Scientist: The target is the calcium-mediated lectin domain-containing protein from Rhodobium, with this sequence: MASKTILLQSIPKNWYMAWNINTQAAFNICVTLKDDSKTYVDNQCNASQSFMPPLSTGYQQVVGSNMQLQITIASSDTIKTVLQPYSVPSDTGAIIGQGYNLLLEDSNDDDYNDLYASIIAWKASG

The starting antibody Fv, its heavy chain (HC) and light chain (LC) each numbered sequentially, is: VH: EVQLVESGGGLVQPGGSLRLSCEASEIDEDYDLMNWVRQAPGKGLEWVSIIYYEGTTFYADSVKGRFTISRDNSKNTMYLQMNSLRAEDTAVYYCARIPVASSETFWGQGTLVTVSS VL: QSVLTQPPSVSAAPGQKVTISCSGSSSNIEYYDVSWYQQLPGTAPKLLIYDDKKRPSGIPDRFSGSKSGTSATLGITGLQTGDEADYYCGTWEASIMGTVFGGGTKLTVL

This is the structural model for those sequences.
């Protein structure tokens, strides 16, 4: 069993967060997305080699601090991840979006496509 | 009660290397972000590096490529490997736990690194 | 170079009050929790204020914090000679994925 917790510190409290989490692996990959106050994705799992449909998508206001993504693969010994944070500036330079891309490898082929998570937050609801 | 104790500081010549350690008495494994913060004599606090419990690291531009942060979670210990040291790296180096929106912030007492010929 | 801007010094008489400002941007202060630290001479920094305005246990209520937009303020009332210290603001900086600090403010109680 392997597990990994990814801290998403740049996701601000009270902003509105959208997420899309896809898997394409034979292993059963389970994810939880939560902060200190609320769980947004509660241990949702997928063991499909098809990238679609996503394991989870959603859109909610961020309630707490310390946003994190927890990933568990019971049948794997290791989890390798690459996390890329990003900010979206307006044309005046003010930051209007904060986000993350995450790629995950659960085996030794190093293509990092077994899970993709895209998370972005912005200040106001639509 | 969490206590952080740094060690490994000393006098080193420019171009040399030094390894700092920070031992913690207790750490919450799920949320523990560990930092190195330095303070040059008579100057302010400067963030150096952060390591997440799972091993993700980030560095200040002033130390990228020269410093490497690491941790051994089985020993509640964090390390800072400092290579290609320069005079401007002279500082007291603190390890610090700085969680977001939490009173659980802890600082060590610091270890002095002097880079001088 | 300090990402967060603080006045280099402030002073006031015992019993008086003082404020210390901390100016930042939308990548730090505007959207992330601000902490304040006290550093007495020869000691490590100590947390005074977290989450913009909250006090840890043991910090008296004469220390207060506030934030508006991209600026944060530490207030100290009833000044005592033991309050002479350097004071730093700190917060998360999303562009570097790390903590940034103000340049520090030296408080003198005259």
């Amino acid at each position: 069993m392997a597990s990994k917790t990814i801290l998403l510190q740049s996701i601000p409290k009270n902003w509105y967060m959208a997420w899309n989490i896809n898997t394409q692996a034979a292993f059963n990959i389970c994810v939880t997305l939560k902060d200190d106050s609320k769980t947004y994705v509660d241990n949702q799992c997928n063991a499909s080699q098809s990238f679609m449909p996503p394991l989870s998508t959603g859109y909610q206001q961020v309630v707490g601090s310390n946003m994190q993504l927890q990933i568990t693969i019971a049948s794997s010994d290791t989890i390798k991840t690459v996390l890329q944070p990003y900010s979206v500036p307006s044309d005046t330079g003010a930051i209007i979006g904060q986000g993350y891309n995450l790629l995950l490898e659960d085996s030794n082929d190093d293509d990092y496509n077994d899970l993709y998570a895209s998370i972005i937050a912005w200040k106001a609801s639509g | 009660e969490v206590q952080l104790v740094e060690s490994g500081g000393g006098l080193v010549q420019p171009g040399g290397s030094l390894r700092l350690s920070c031992e913690a008495s207790e750490i919450d494994e799920d949320y523990d972000l560990m930092n190195w913060v330095r303070q040059a004599p008579g100057k302010g606090l400067e963030w150096v590096s952060i390591i997440y419990y799972e091993g993700t690291t980030f560095y200040a531009d002033s130390v990228k490529g020269r410093f490497t942060i690491s941790r051994d979670n089985s020993k509640n210990t964090m390390y800072l490997q400092m290579n290609s040291l320069r005079a401007e790296d002279t500082a007291v180096y603190y390890c610090a736990r700085i969680p977001v929106a939490s009173s659980e912030t802890f600082w060590g007492q610091g270890t002095l690194v002097t880079v001088s010929s | 170079q300090s990402v967060l801007t603080q006045p280099p010094s402030v002073s006031a008489a015992p019993g008086q009050k003082v404020t210390i400002s901390c100016s930042g941007s939308s990548s730090n202060i505007e959207y992330y929790d601000v902490s304040w630290y006290q550093q007495l001479p020869g000691t490590a920094p100590k947390l005074l204020i977290y989450d913009d305005k909250k006090r840890p246990s043991g910090i008296p209520d004469r220390f207060s914090g506030s934030k508006s937009g991209t600026s944060a303020t530490l207030g100290i009332t009833g000044l005592q000679t033991g309050d002479e210290a350097d004071y730093y603001c700190g917060t998360w900086e999303a562009s570097i994925m790390g903590t940034v600090f103000g340049g520090g403010t030296k408080l003198t109680v005259l």

Colleague: All the structures and binding outcomes here are computed predictions rather than measurements.

Scientist: What does LC D33R do in CDR-L1?

Colleague: Predicted affinity is much lower. The aspartate only grazes the target's loop residue S65, yet with arginine the complex cannot be modelled reliably. A long, positive side chain may not fit where a short acid sits. The starting sequence remains the working design.

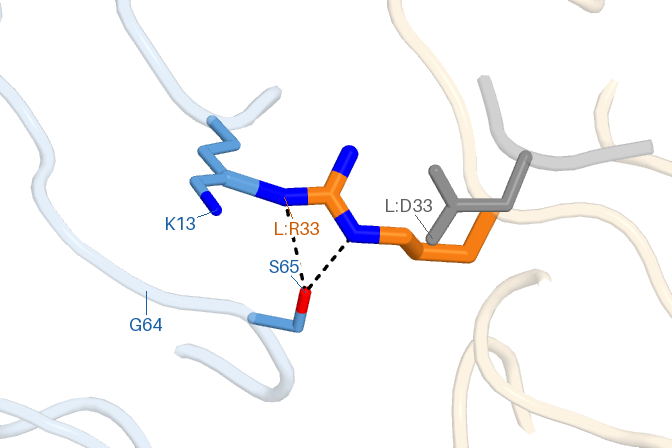
LC D33R is shown near target K13, G64 and S65, with the old side chain gray, the new one orange and target residues blue. Only one of the repeated predictions is pictured each time, with dashes for its possible hydrogen bonds; the text goes by what most predictions agree on, which may be fewer bonds.

Scientist: And HC A101T, in CDR-H3?

Colleague: Predicted binding is essentially unchanged. Alanine brushes target S65, while threonine brushes the neighbouring N66. The added hydroxyl and methyl find no substantial partner, so alanine stays.

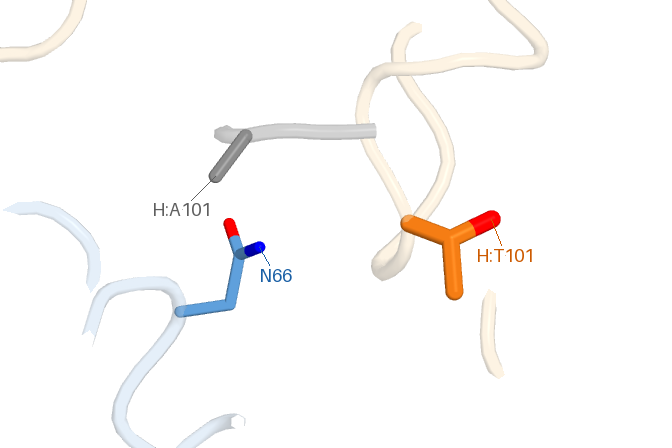
HC A101T is shown beside target N66, with the old binder laid onto the new pose.

Scientist: What about removing a CDR-L1 charge with LC E30Q?

Colleague: The modelled interaction is about as strong as before. Neither glutamate nor glutamine keeps a lasting contact with the target, which probably explains why the charge matters so little. The substitution is not kept.

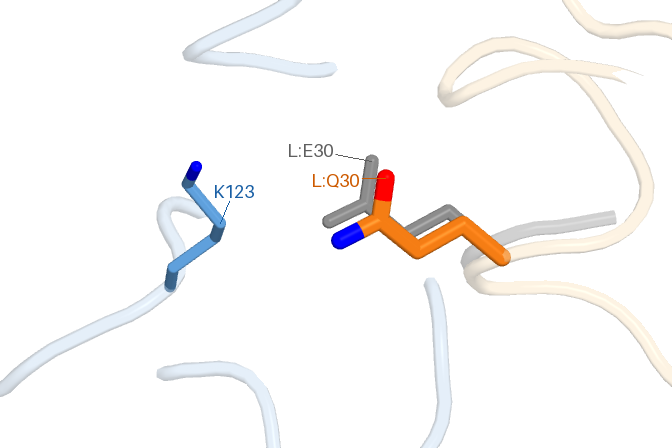
LC E30Q is shown with target K123.

Scientist: How does LC D51G fare in CDR-L2?

Colleague: It is a better predicted binder and becomes the working design. The aspartate forms a salt bridge with target K13, and glycine gives that up without a contact of its own. Elsewhere, HC E54 now rests against target L83, and LC W92 against target S10. An exposed salt bridge can be worth little because both charges are already well solvated, and losing this one may let the Fv settle more favorably.

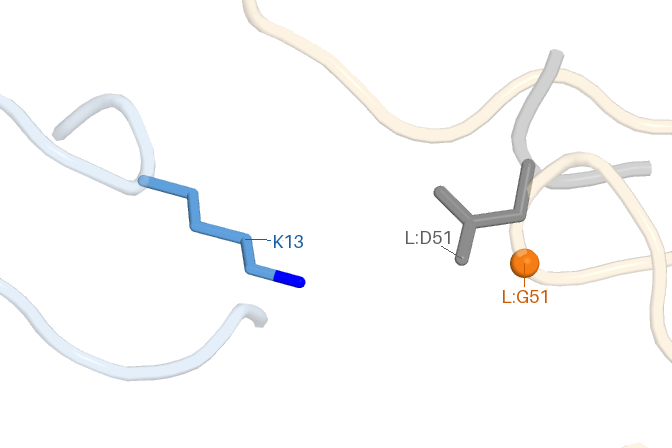
LC D51G is shown with target K13.

Scientist: With that glycine in place, what comes of LC S27R in CDR-L1?

Colleague: Predicted affinity hardly moves. Serine makes no persistent contact, and arginine reaches only far enough to skim target G93 and I95. Meanwhile, LC W92 loses its packing against target S10. The extra length seems to bring no net benefit, and serine is retained.

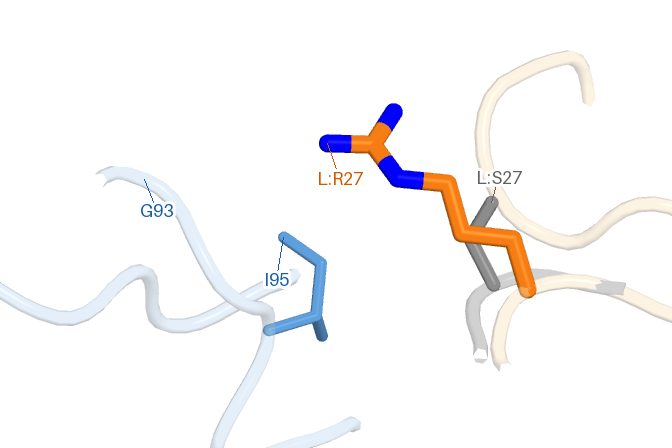
LC S27R is shown near target G93 and I95.

Scientist: What happens with HC E104L + LC W92H, in the two third CDRs?

Colleague: The modelled interface improves, and both are carried forward. HC 104 has no stable target contact as either glutamate or leucine. At LC 92, histidine does what tryptophan does, lying against target Q9 and S10 and hydrogen bonding to S10, so a smaller ring appears sufficient for this polar loop. HC S102 gains a hydrogen bond to target N66, while HC L33 loses contact with target Q9 and HC E54 with target L83. Neither substitution can be credited alone.

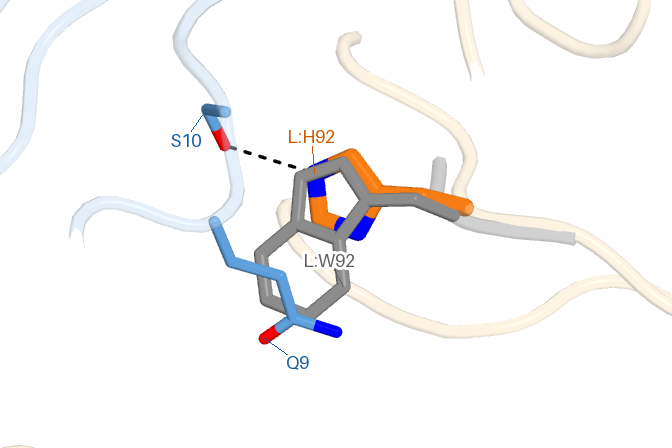
LC W92H is shown against target Q9 and S10.

Scientist: Moving to CDR-H1, what does HC Y31D give?

Colleague: A predicted binder of about the same strength. Aspartate lies against the target's strand residue T5, as tyrosine does, although the neighbouring HC D30 loses its own contact with T5. The aromatic ring looks dispensable, but the working design stays as it is.

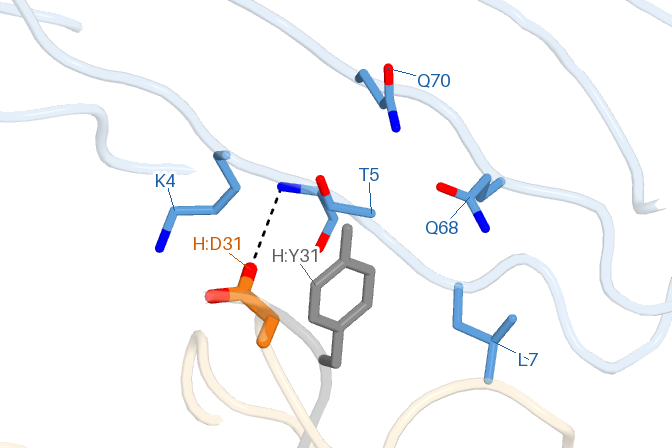
HC Y31D is shown with target K4, T5, L7, Q68 and Q70.

Scientist: And histidine there, HC Y31H?

Colleague: The modelled interaction shows no real change. Histidine gives up the tyrosine's contact with target T5 and establishes no other, which suggests that this contact contributes little. It is not adopted.

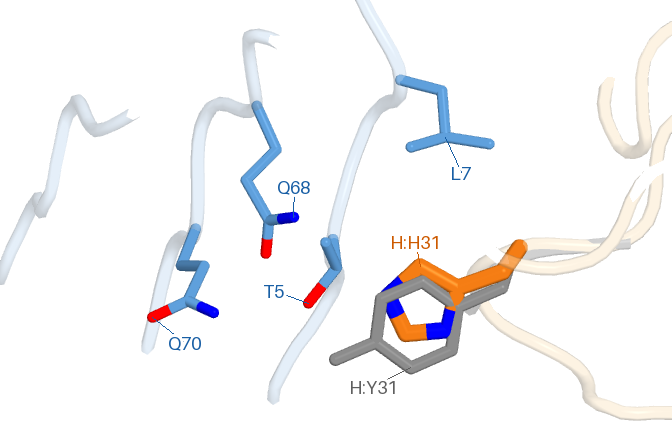
HC Y31H is shown with target T5, L7, Q68 and Q70.

Scientist: Back in CDR-L1, how does LC Y32N do?

Colleague: It is predicted to bind far more weakly and is dropped. The tyrosine hydrogen bonds to the backbone of target S10 and nestles against S10 and P12. With asparagine, no dependable binding arrangement emerges. Aromatic rings sit well against proline, and a short amide probably can neither cover that surface nor reach the same backbone partner.

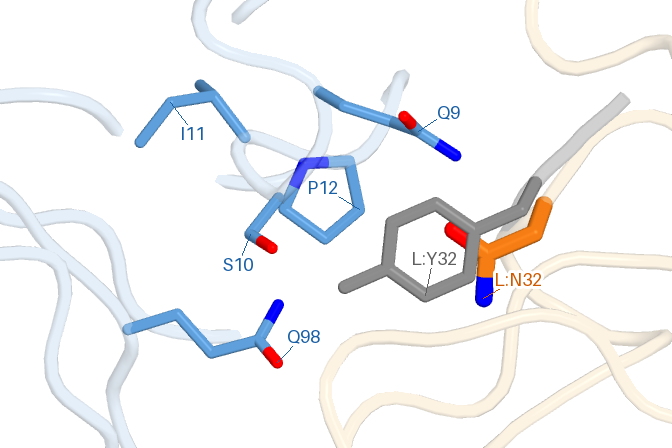
LC Y32N is shown with target Q9, S10, I11, P12 and Q98.

Scientist: What about a phenylalanine in each chain, HC Y31F + LC D33F?

Colleague: The modelled interface deteriorates sharply, so neither is kept. In the working design, HC Y31 touches target T5 and LC D33 now hydrogen bonds to target S65; the variant has no trustworthy placement on the target. I suspect LC D33F, since HC 31 tolerates other residues and phenylalanine cannot make that hydrogen bond, but the pair does not isolate it.

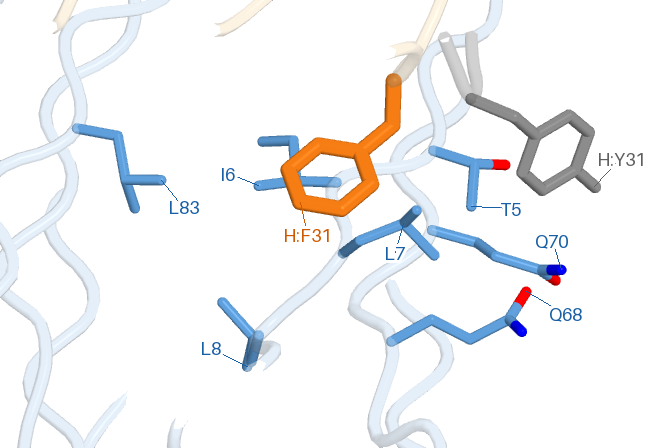
HC Y31F is shown near target T5, L7 and Q68, with the variant laid onto the earlier design's pose.

Scientist: How does HC Y31E + HC P99Y compare?

Colleague: Predicted affinity stays roughly level. Glutamate preserves the tyrosine's contact with target T5. In CDR-H3, proline has only a glancing contact with target L7, and the larger tyrosine finds nothing to hold consistently. The pair is left out.

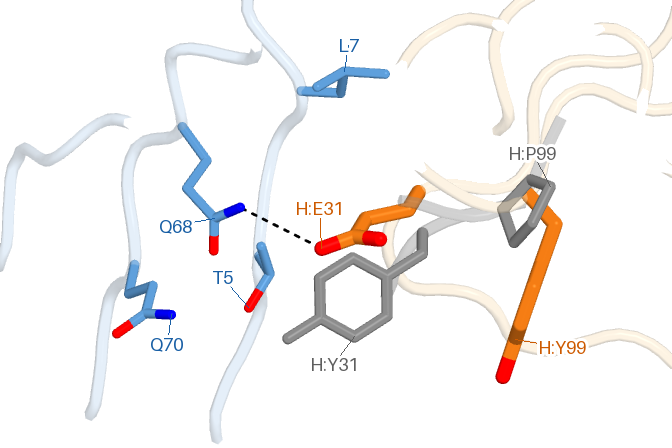
HC Y31E + HC P99Y is shown with target T5, L7, Q68 and Q70.

Scientist: Suppose the glutamate has a different partner, HC Y31E + LC D33N?

Colleague: That is a much poorer predicted binder, and it is set aside. HC E31 loses the tyrosine's contact with target T5, while LC N33 still hydrogen bonds to target S65, so the contacts do not explain so large a drop. Because HC Y31E is tolerated in the previous pair, suspicion falls on the asparagine. Aspartate's charge may matter in a way that size and hydrogen bonding cannot replace.

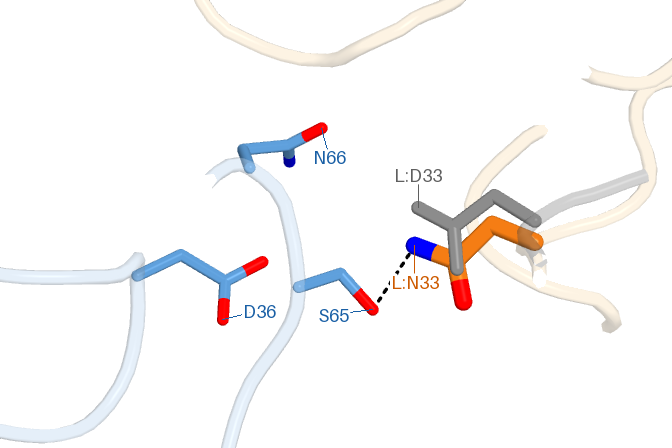
LC D33N is shown with target D36, S65 and N66.

Scientist: And LC D33L by itself?

Colleague: The modelled interaction gets far weaker. Leucine cannot reproduce the aspartate's hydrogen bond to target S65, and no convincing complex is found. Variants with arginine, phenylalanine, asparagine or leucine here all fare badly, and what they share is loss of the carboxylate. It may support the binder's own loops as well as the contact, so LC D33 stays.

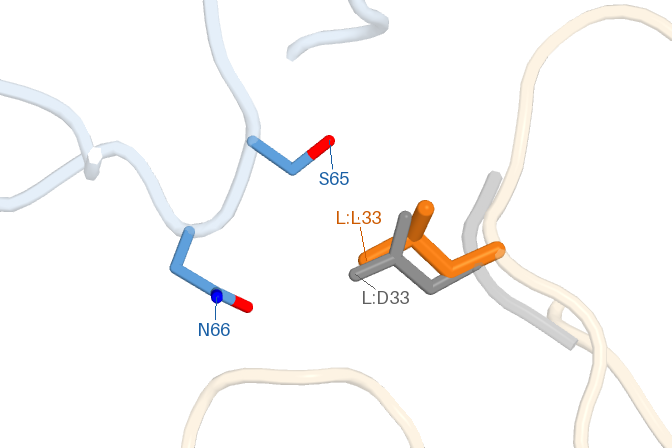
LC D33L is shown near target S65 and N66.

Scientist: What does LC A94M do in CDR-L3?

Colleague: Predicted affinity is much higher, and this becomes the working design. Alanine scarcely reaches target S87 and Q98. Methionine extends to target W15 and I95, and a backbone hydrogen bond forms with Q98. Its flexible, nonpolar side chain probably covers a hydrophobic patch that alanine leaves exposed. Coming alone, this substitution can take the credit.

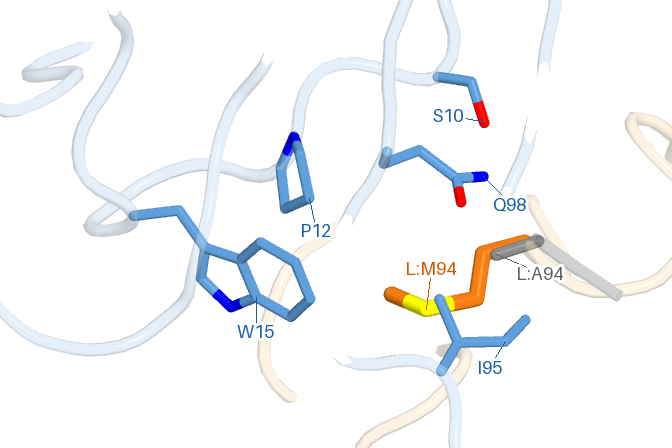
LC A94M is shown among target S10, P12, W15, I95 and Q98.

Scientist: On that background, what about HC Y31E + HC T56A + LC Y31F?

Colleague: The variant is predicted to bind more tightly, and all three enter the working design. HC Y31 touches target T5 and by now hydrogen bonds to Q68; glutamate instead forms a salt bridge with target K4 and lies along T5 and L7. In CDR-H2, HC A56 keeps the threonine's contact with target P85. LC F31 loses the tyrosine's contact with target P12 but retains W15, K123 and the backbone-to-backbone hydrogen bond with K13, which needs no hydroxyl.

Scientist: Does anything shift around them?

Colleague: HC Y52 gains contact with target P85 and a hydrogen bond to target Y100. HC L33 moves from target L7 to Q9, HC D30 leaves target T5, and LC D33 is no longer close to the like charge of target D36. Any of this could contribute, and no single substitution can claim the gain.

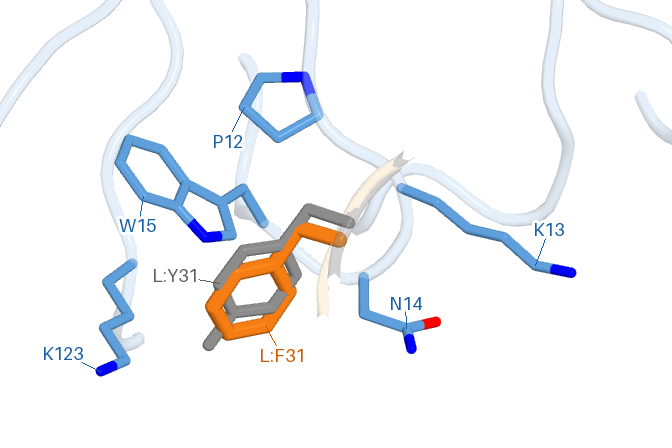
LC Y31F is shown with target P12, K13, N14, W15 and K123.

Scientist: What is the result of HC Y52N + LC F31Y + LC Y32S?

Colleague: Predicted affinity falls steeply, and none is carried forward. In CDR-H2, HC Y52 covers target L83, P85 and Y100 and hydrogen bonds to Y100, all of which asparagine loses. Serine at LC 32 likewise forfeits the tyrosine's hold on target S10 and P12. LC Y31 keeps the phenylalanine's contacts and regains P12, so it is an unlikely cause. Contacts also vanish between HC E31 and target T5, HC A56 and target P85, and HC S102 and target N66. Removing the two large rings probably unseats the Fv, though their shares cannot be separated.

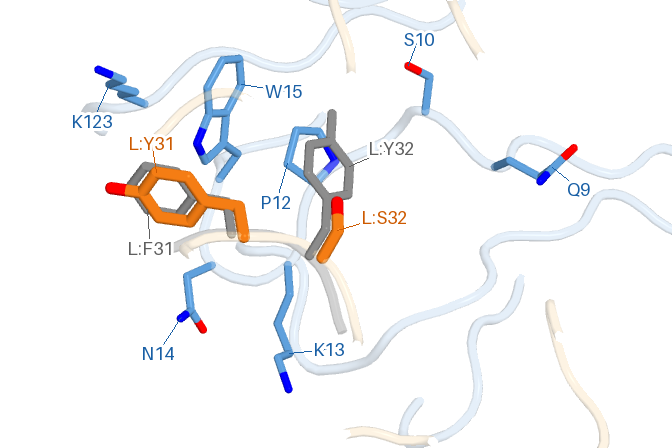
LC F31Y + LC Y32S is shown with target S10, P12, K13, W15 and K123.

Scientist: Which design comes out best overall?

Colleague: The one carrying HC Y31E + HC T56A + HC E104L + LC Y31F + LC D51G + LC W92H + LC A94M. It is a far better predicted binder than the start, with a confidently modelled interface. Its sequence is: VH: EVQLVESGGGLVQPGGSLRLSCEASEIDEDEDLMNWVRQAPGKGLEWVSIIYYEGATFYADSVKGRFTISRDNSKNTMYLQMNSLRAEDTAVYYCARIPVASSLTFWGQGTLVTVSS VL: QSVLTQPPSVSAAPGQKVTISCSGSSSNIEFYDVSWYQQLPGTAPKLLIYGDKKRPSGIPDRFSGSKSGTSATLGITGLQTGDEADYYCGTHEMSIMGTVFGGGTKLTVL

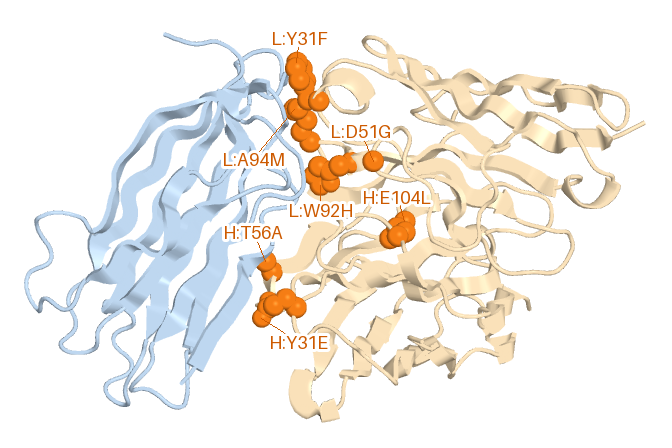
The whole final complex is shown with the target pale blue, the binder pale orange and the side chains that differ from the start as orange spheres.

Scientist: So what does this target want from a binder?

Colleague: The predictions favor rings around the target's loop from Q9 to K13: tyrosine at LC 32 for S10 and P12, a hydrogen-bonding ring such as histidine at LC 92 for Q9 and S10, and an aromatic at LC 31 against W15 and K123. The clearest single gain is a long, nonpolar methionine at LC 94, which in the final model touches target P12, W15, I95 and Q98. They also favor aspartate at LC 33 beside target S65, with HC S102 bonding to N66.

On the target's strands, the favored arrangement has HC Y52 over L83, P85 and Y100, with HC A56, HC F58 and LC M97 also meeting P85. Glutamate at HC 31 can pair with target K4, though that position is permissive.

The predictions argue against replacing LC D33, even with its amide, and against shrinking LC Y32 or, less certainly, HC Y52. The salt bridge from LC 51 to target K13 is not worth preserving, and added bulk that only skims the target brings no predicted benefit.